# Mutations in a nanobody against a STAS domain-containing protein

The target is a STAS domain-containing protein from Actinomycetota.

Target sequence: MVDFHDEPPFLRCSGDEDRTTQSRRRRALSRALRARGELVVDLSELAWADASLMLDLMMVARRLRQVGHGMVLRGAQPQIARLIELVGLHRLPGVRVEPAPA

Starting nanobody, numbered sequentially along the chain: EVQLVESGGGLVQAGGSLRLFCAASGFTVSDYGIAWLRQAPGKRREWVALITPDGDTQYAKSVKDRFTISRDNAKNTVSLQMNSLKPEDTAIYFCAKQDVSADGGRGSWGQGTQVTVSS

Predicted starting complex, target first:
């Protein structure tokens, strides 16, 4: 599940997110594209994902940067942190990673 | 075709041990991150363990020091040794391949294997 909350901009990802759930997250991502500040992406409850979620987050990060806003990836568990590294999401300009709590 | 098949599940008493197996075909397990996940009735699927191509292992806090993920490259399998089992470990267990391609979705894991821990 992917949910967007405004003020402050916040995107929560939880459960399983892959290409079969991609249409279901479209509304939340569309709202995130219009964020008026730094977007926090909470990954703490995300158990599994594929590249489709990572590519969507990269698209959001690129669009937010065009209007001067950053993205913070927060709370990724080890399996998600590895996926972020493999696709290079953490290397995009304006993207910052906060580790999961110990 | 790419396929992962889980096996080794069953009924076990609390405090007991069980070993799960994930047999891979159509790809080499040592080239990918391979994970175990589990889903209990009425609960969200949760990540359990990961083994990377380099052999690094990571575990969820709830299973750390009780579960061990390992890989047998000759048999192209990944296993999960589960010790000191508790009733809360009751779940369907799935293995999954970590893939960066768009094709790596739900086809990257099987039907799962049931583990039931009785008190």
């Amino acid at each position: 599940m992917v949910d967007f909350h405004d003020e402050p901009p916040f995107l929560r990802c939880s459960g399983d997110e892959d290409r079969t759930t991609q249409s279901r997250r479209r509304r939340a991502l569309s709202r995130a594209l219009r964020a008026r500040g730094e977007l926090v992406v909470d990954l703490s409850e995300l158990a599994w994902a594929d590249a489709s979620l990572m590519l969507d987050l990269m698209m959001v990060a690129r669009r937010l940067r065009q209007v001067g806003h950053g993205m913070v990836l927060r709370g990724a568990q080890p399996q998600i942190a590895r996926l972020i590294e493999l696709v290079g999401l953490h290397r995009l300009p304006g993207v910052r990673v906060e580790p999961a709590p110990a | 075709e790419v396929q992962l098949v889980e096996s080794g599940g069953g009924l076990v008493q609390a405090g007991g041990s069980l070993r799960l197996f994930c047999a891979a075909s159509g790809f080499t397990v040592s080239d990918y991150g391979i994970a175990w996940l589990r889903q209990a009735p009425g609960k969200r699927r949760e990540w359990v363990a990961l083994i990377t191509p380099d052999g690094d292992t990571q575990y969820a806090k709830s299973v750390k020091d009780r579960f061990t993920i390992s890989r047998d490259n000759a048999k192209n399998t990944v296993s999960l040794q589960m010790n000191s089992l508790k009733p809360e470990d009751t779940a369907i267990y799935f293995c999954a391949k970590q893939d960066v391609s768009a094709d790596g979705g739900r086809g990257s894991w099987g039907q799962g294997t049931q583990v039931t821990v009785s008190s």

All structures and binding effects described here are computed, not measured.

## 1. Glutamine 98 to glycine

Changing glutamine 98 to glycine in the binder's CDR3 is predicted to destabilize the complex severely. In the parent sequence, Gln98 lies against target Trp48 and Arg82 and hydrogen-bonds to Arg82 and the backbone of target Gln79. Glycine has no side chain to do this, which probably explains why the mutant cannot be placed reliably. Gln98 stays.

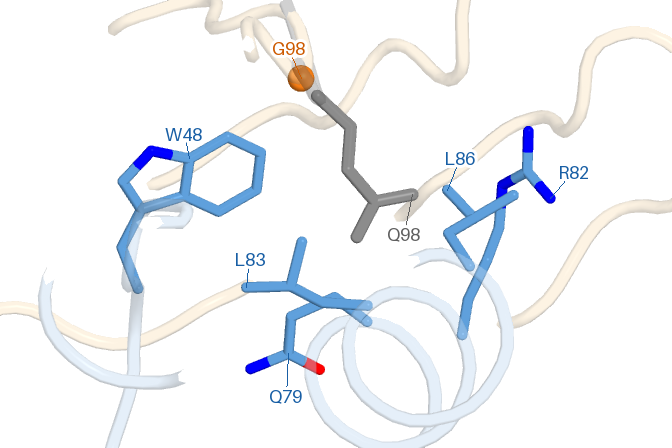
Glutamine 98 (gray) to glycine (orange), overlaid on the parent pose, with target Trp48, Gln79 and Arg82 in blue. Throughout, dashed lines are the polar contacts of just the one model drawn; the text goes by what most predictions agree on, which may be fewer bonds.

## 2. Leucine 50 to valine

The CDR2 mutation of leucine 50 to valine ranks far lower and is dropped. Binder Leu50 rests against target Gln79, whereas the mutant has no dependable pose. Valine is shorter and branches nearer the backbone, so it may fit this spot poorly despite being hydrophobic too.

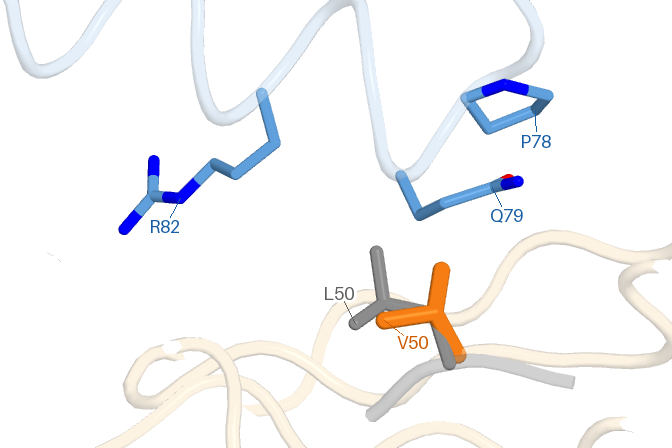
Leucine 50 to valine, with target Pro78, Gln79 and Arg82.

## 3. Alanine 35 to phenylalanine and leucine 50 to valine

Combining alanine 35 to phenylalanine with leucine 50 to valine gives a large predicted loss. Binder Ala35, in CDR1, touches target Trp48 in the parent, but the mutant's placement is uncertain. A phenyl ring might crowd the tryptophan, although Val50 is already very harmful alone, so the ring's effect is unknown. Neither mutation is kept.

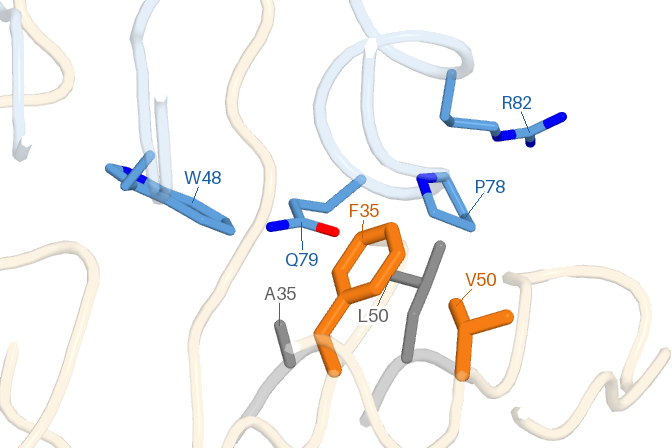
Alanine 35 to phenylalanine and leucine 50 to valine, with target Trp48, Pro78, Gln79 and Arg82.

## 4. Arginine 106 to phenylalanine

Mutating arginine 106 to phenylalanine in CDR3 is predicted to be very harmful. Binder Arg106 has no persistent partner on the target, so the contacts do not explain why the mutant lacks a convincing pose. The parent sequence stands.

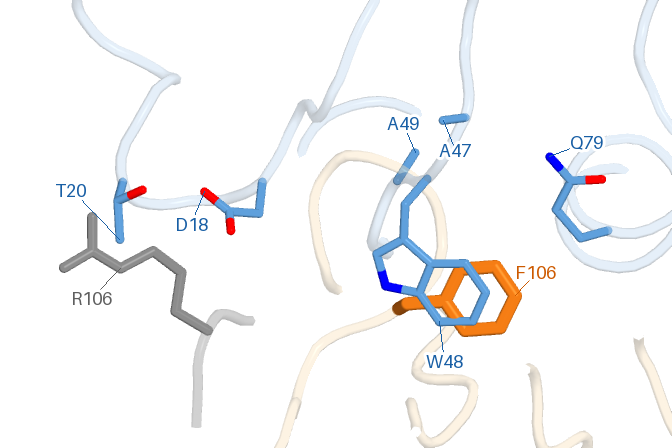
Arginine 106 to phenylalanine, overlaid on the parent pose, with target Asp18, Thr20 and Trp48.

## 5. Threonine 52 to serine and arginine 106 to asparagine

With threonine 52 to serine and arginine 106 to asparagine, the design ranks lower, and both mutations are discarded. In CDR2, the packing of Thr52 against target Arg82 gives way to a hydrogen bond from Ser52. Binder position 106 makes no lasting contact before or after. A new hydrogen bond thus does not ensure a gain, though the loss cannot be assigned to either mutation.

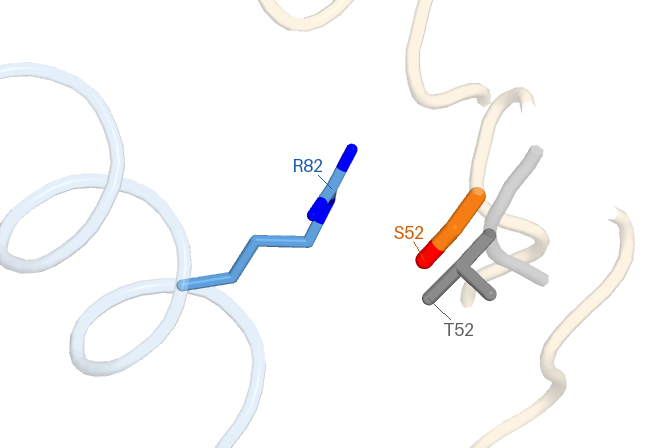
Threonine 52 to serine, with target Arg82.

## 6. Alanine 35 to isoleucine and glutamine 98 to valine

Alanine 35 to isoleucine together with glutamine 98 to valine is predicted to destabilize the complex greatly. Both original residues touch target Trp48, and valine cannot reproduce the glutamine's hydrogen bonds to target Gln79 and Arg82. No trustworthy pose emerges, perhaps through crowding, lost polar contacts or both. The parent sequence is unchanged.

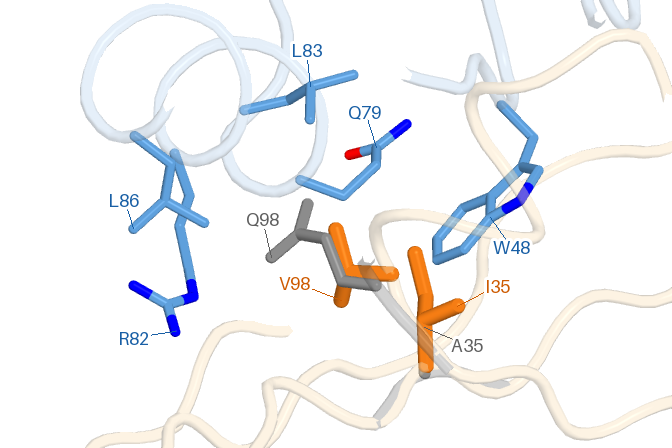
Alanine 35 to isoleucine and glutamine 98 to valine, overlaid on the parent pose, with target Trp48, Gln79 and Arg82.

## 7. Glutamine 98 to valine

On its own, glutamine 98 to valine also ranks far lower and is rejected. The pose becomes uncertain even with binder Ala35 intact. A short hydrophobic side chain apparently cannot replace one that both lies along target Trp48 and carries an amide out to target Gln79 and Arg82.

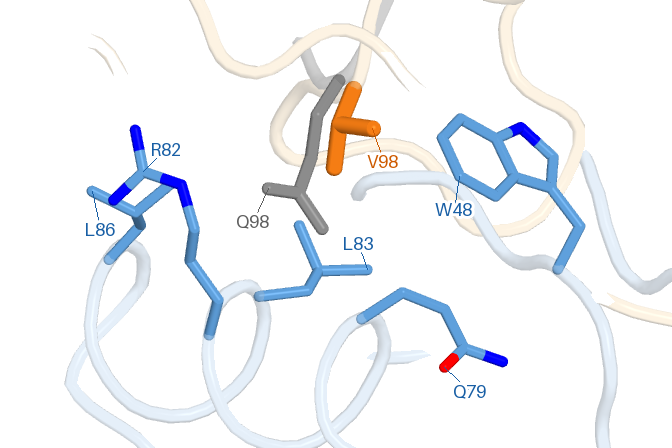
Glutamine 98 to valine, overlaid on the parent pose, with target Trp48, Gln79 and Arg82.

## 8. Valine 100 to isoleucine

In CDR3, valine 100 to isoleucine is predicted to be harmless, ranking about level with the parent sequence. Either side chain meets Leu86 and Val87, a hydrophobic patch on a target helix. The extra carbon finds no new partner, and the mutation is not adopted.

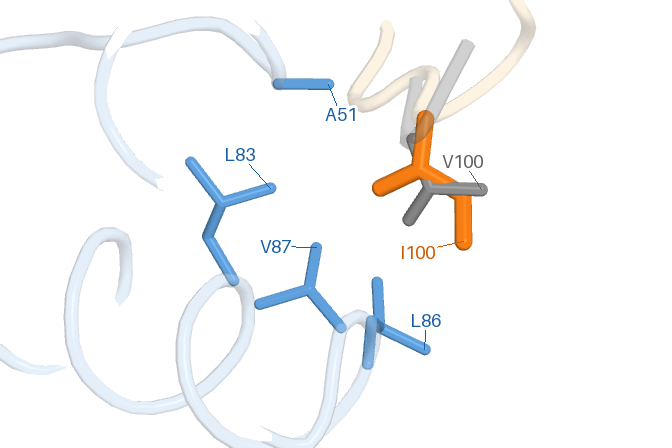
Valine 100 to isoleucine, with target Ala51, Leu83, Leu86 and Val87.

## 9. Leucine 50 to aspartate

Changing leucine 50 to aspartate brings a predicted loss, milder than that with valine. Contact with target Gln79 is exchanged for a salt bridge to target Arg82, and binder Gln98 gains contact with target Leu83. These additions may not repay the lost leucine packing and the cost of stripping water from a carboxylate. Leu50 stays.

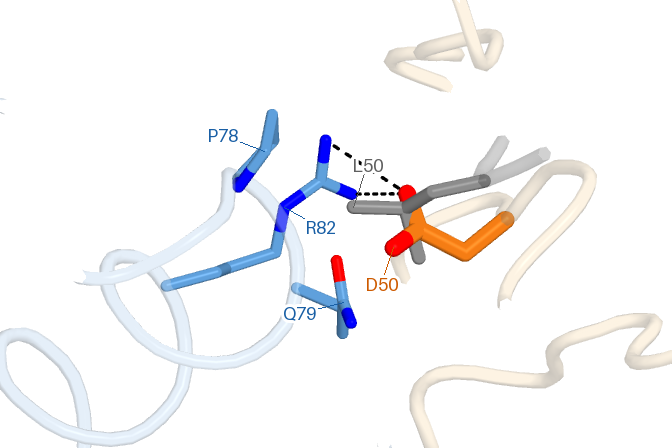
Leucine 50 to aspartate, with target Pro78, Gln79 and Arg82.

## 10. Glutamine 98 to aspartate

Glutamine 98 to aspartate is predicted to be highly harmful and is set aside. Although its charge could complement target Arg82, the mutant finds no well-defined pose. Aspartate is shorter than glutamine and has no side-chain hydrogen-bond donor, so it plausibly cannot keep the link to the backbone of target Gln79.

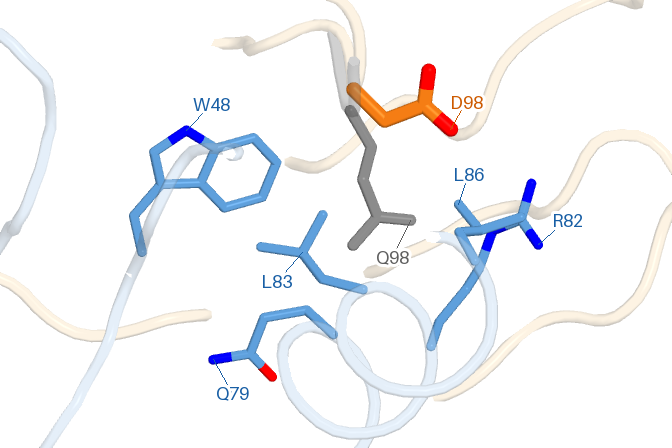
Glutamine 98 to aspartate, overlaid on the parent pose, with target Trp48, Gln79 and Arg82.

## 11. Glutamine 98 to glutamate

The mutant carrying glutamine 98 to glutamate ranks far below the parent sequence. Glu98 still touches target Trp48 and forms a salt bridge with target Arg82, but the hydrogen bond to the Gln79 backbone disappears. The pose shifts, and binder Val100 loses target Val87. Since glutamate nearly matches glutamine in shape, the neutral amide and its hydrogen-bond donor seem to be what matters. Gln98 is retained.

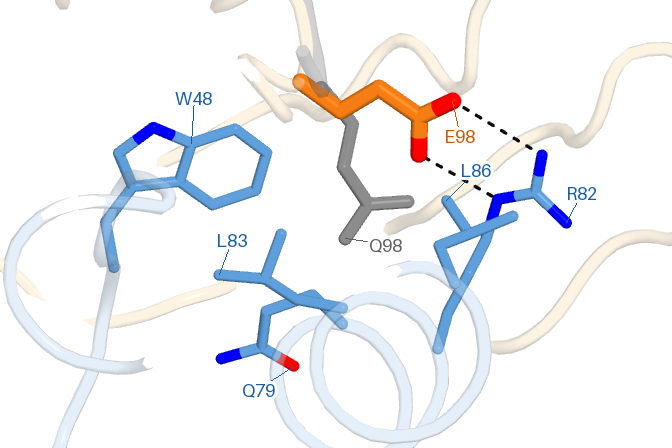
Glutamine 98 to glutamate, with target Trp48, Gln79 and Arg82.

## 12. Alanine 102 to leucine

Alanine 102 to leucine, in CDR3, leaves the ranking essentially unchanged. Ala102 only grazes target Arg19 and Ala51, while Leu102 reaches target Leu55 and hydrogen-bonds through its backbone to Arg19. The added contacts bring no clear predicted benefit, and the leucine is not carried forward.

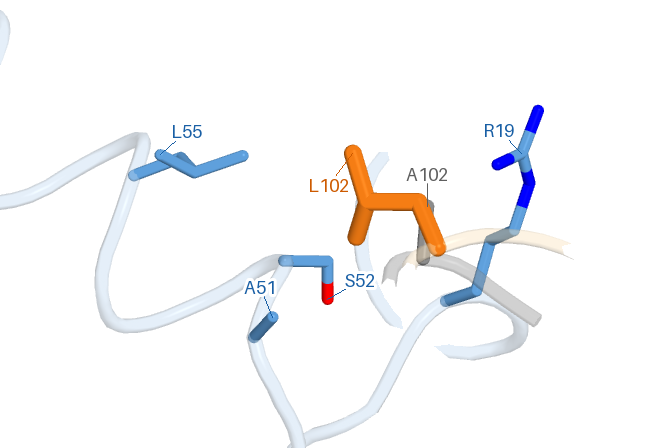
Alanine 102 to leucine, with target Arg19, Ala51, Ser52 and Leu55.

## 13. Valine 100 to alanine

Trimming valine 100 to alanine is predicted to stabilize the complex, and this mutant becomes the parent sequence. Ala100 keeps contact with target Leu86 and gives up target Val87, so the contacts alone do not explain the gain. With isoleucine neutral and alanine helpful, bulk seems unnecessary here, and a small side chain may let the loop settle more easily.

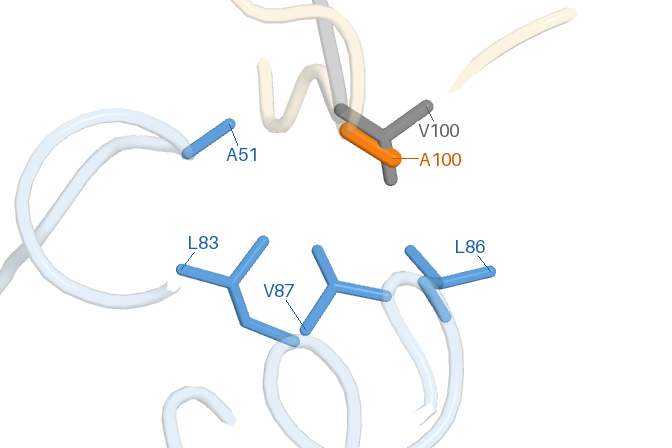
Valine 100 to alanine, with target Ala51, Leu83, Leu86 and Val87.

## 14. Alanine 102 to tyrosine and glycine 107 to serine

Pairing alanine 102 to tyrosine with glycine 107 to serine yields a predicted gain, and both enter the parent sequence. Where Ala102 merely brushes target Arg19, Ala51 and Leu55, the tyrosine lies against Arg19, Ser52 and Leu55. Its broad ring and polar tip plausibly suit this mixed surface. Further along CDR3, Ser107 adds a hydrogen bond to target Trp48 where glycine has no regular contact. Either mutation, or both, could account for the gain.

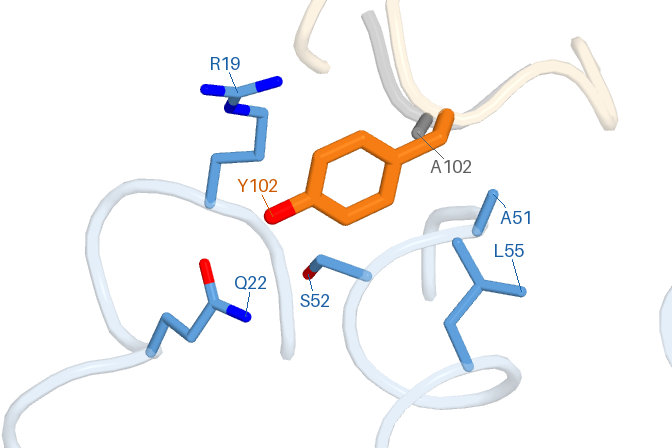
Alanine 102 to tyrosine, with target Arg19, Gln22, Ser52 and Leu55.

## 15. Glutamine 98 to glycine

Repeated in the current parent sequence, glutamine 98 to glycine again causes a large predicted loss. Gln98 here contacts target Trp48, Arg82 and Leu83 and keeps its hydrogen bonds to Gln79 and Arg82. The mutant adopts a different pose, with Gly98 only skimming target Gln22, Leu55 and Asp56. The other CDR3 changes apparently cannot compensate, and Gln98 stays.

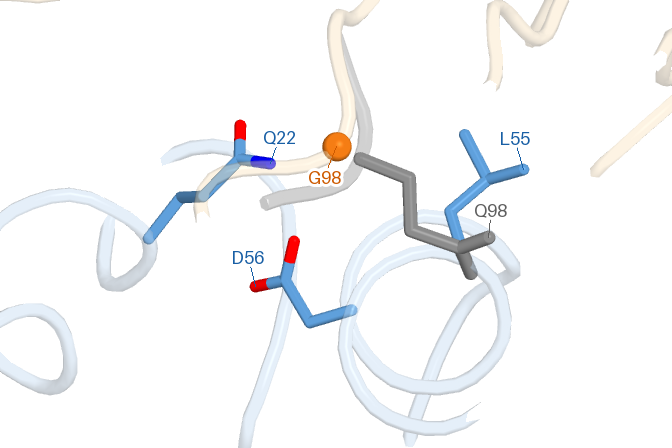
Glutamine 98 to glycine, with the parent binder overlaid on the new pose beside target Gln22, Leu55 and Asp56.

## 16. Aspartate 103 to tryptophan

The CDR3 mutation of aspartate 103 to tryptophan ranks higher and joins the parent sequence. Despite its opposite charge, Asp103 makes only glancing contact with target Arg19, whereas Trp103 rests against it. An indole offers a broad face to an arginine side chain, which may be worth more than a loose charge attraction.

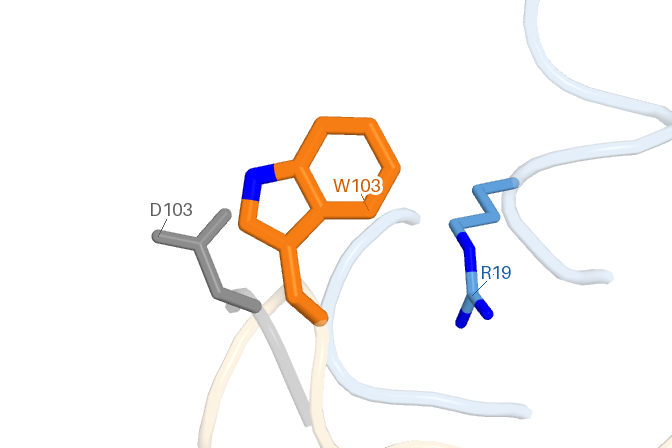
Aspartate 103 to tryptophan, with target Arg19.

## 17. Tyrosine 102 to asparagine and arginine 106 to leucine

Together, tyrosine 102 to asparagine and arginine 106 to leucine are predicted to destabilize the complex sharply. In the parent, Tyr102 covers target Arg19, Gln22, Ser52 and Leu55, hydrogen-bonding to Gln22 and, through its backbone, to Arg19. Binder Arg106 scarcely reaches target Asp18 and Arg19. The mutant cannot be placed with confidence. Loss of the ring is a plausible cause, but every mutant that replaces Arg106 ranks lower, so leucine may contribute. Neither mutation is kept.

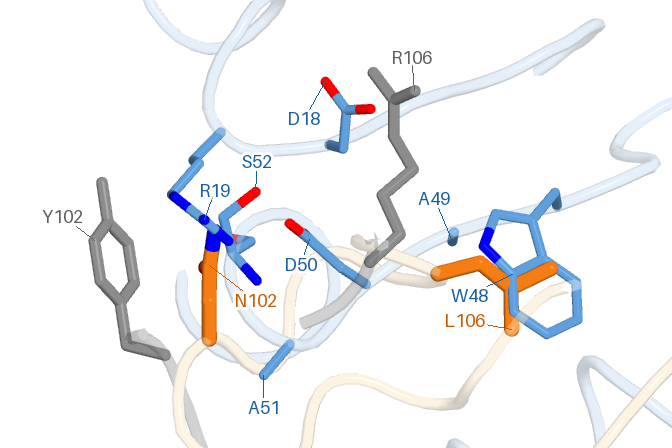
Tyrosine 102 to asparagine and arginine 106 to leucine, overlaid on the parent pose, with target Asp18, Arg19 and Ser52.

## The resulting design

The best design is mutant 16, which carries valine 100 to alanine, alanine 102 to tyrosine, aspartate 103 to tryptophan and glycine 107 to serine. It ranks far higher than the starting nanobody, and its interface is predicted with confidence.

Final nanobody: EVQLVESGGGLVQAGGSLRLFCAASGFTVSDYGIAWLRQAPGKRREWVALITPDGDTQYAKSVKDRFTISRDNAKNTVSLQMNSLKPEDTAIYFCAKQDASYWGGRSSWGQGTQVTVSS

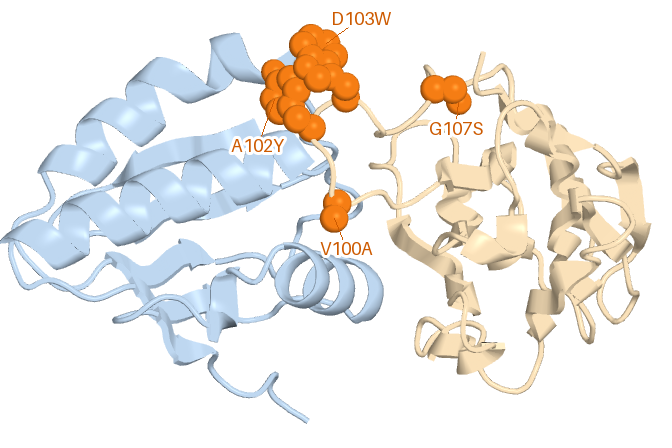
The whole final complex, with the target pale blue, the binder pale orange and the side chains that differ from the start as orange spheres.

## What this target wants from a binder

Above all, the predictions favor glutamine at binder position 98, where it fits against target Trp48, Arg82, Leu83 and Leu86 and hydrogen-bonds to Arg82 and the Gln79 backbone. Binder Ala35, Leu37, Ala96 and Trp109 give target Trp48 a nonpolar surround. Binder Trp47, Leu50, Thr52 and Gln58 line the target helix bearing Pro78, Gln79 and Arg82, with leucine preferred at 50. Framework Arg44 and Arg45 form salt bridges to target Glu45 and Asp16, respectively, although no mutant tests them.

The predicted gains all lie in CDR3: a small side chain at 100 beside target Leu86, tryptophan at 103 against target Arg19, and tyrosine at 102 introduced with serine at 107. Of that pair, only the tyrosine appears among the final design's contacts.

The predictions disfavor glycine, valine or an acid at binder position 98, and valine or aspartate at 50, even where an acid gains a salt bridge to target Arg82. They also favor keeping binder Arg106 despite its sparse contacts, and give no support for enlarging Ala35, which is changed only alongside mutations that are harmful on their own.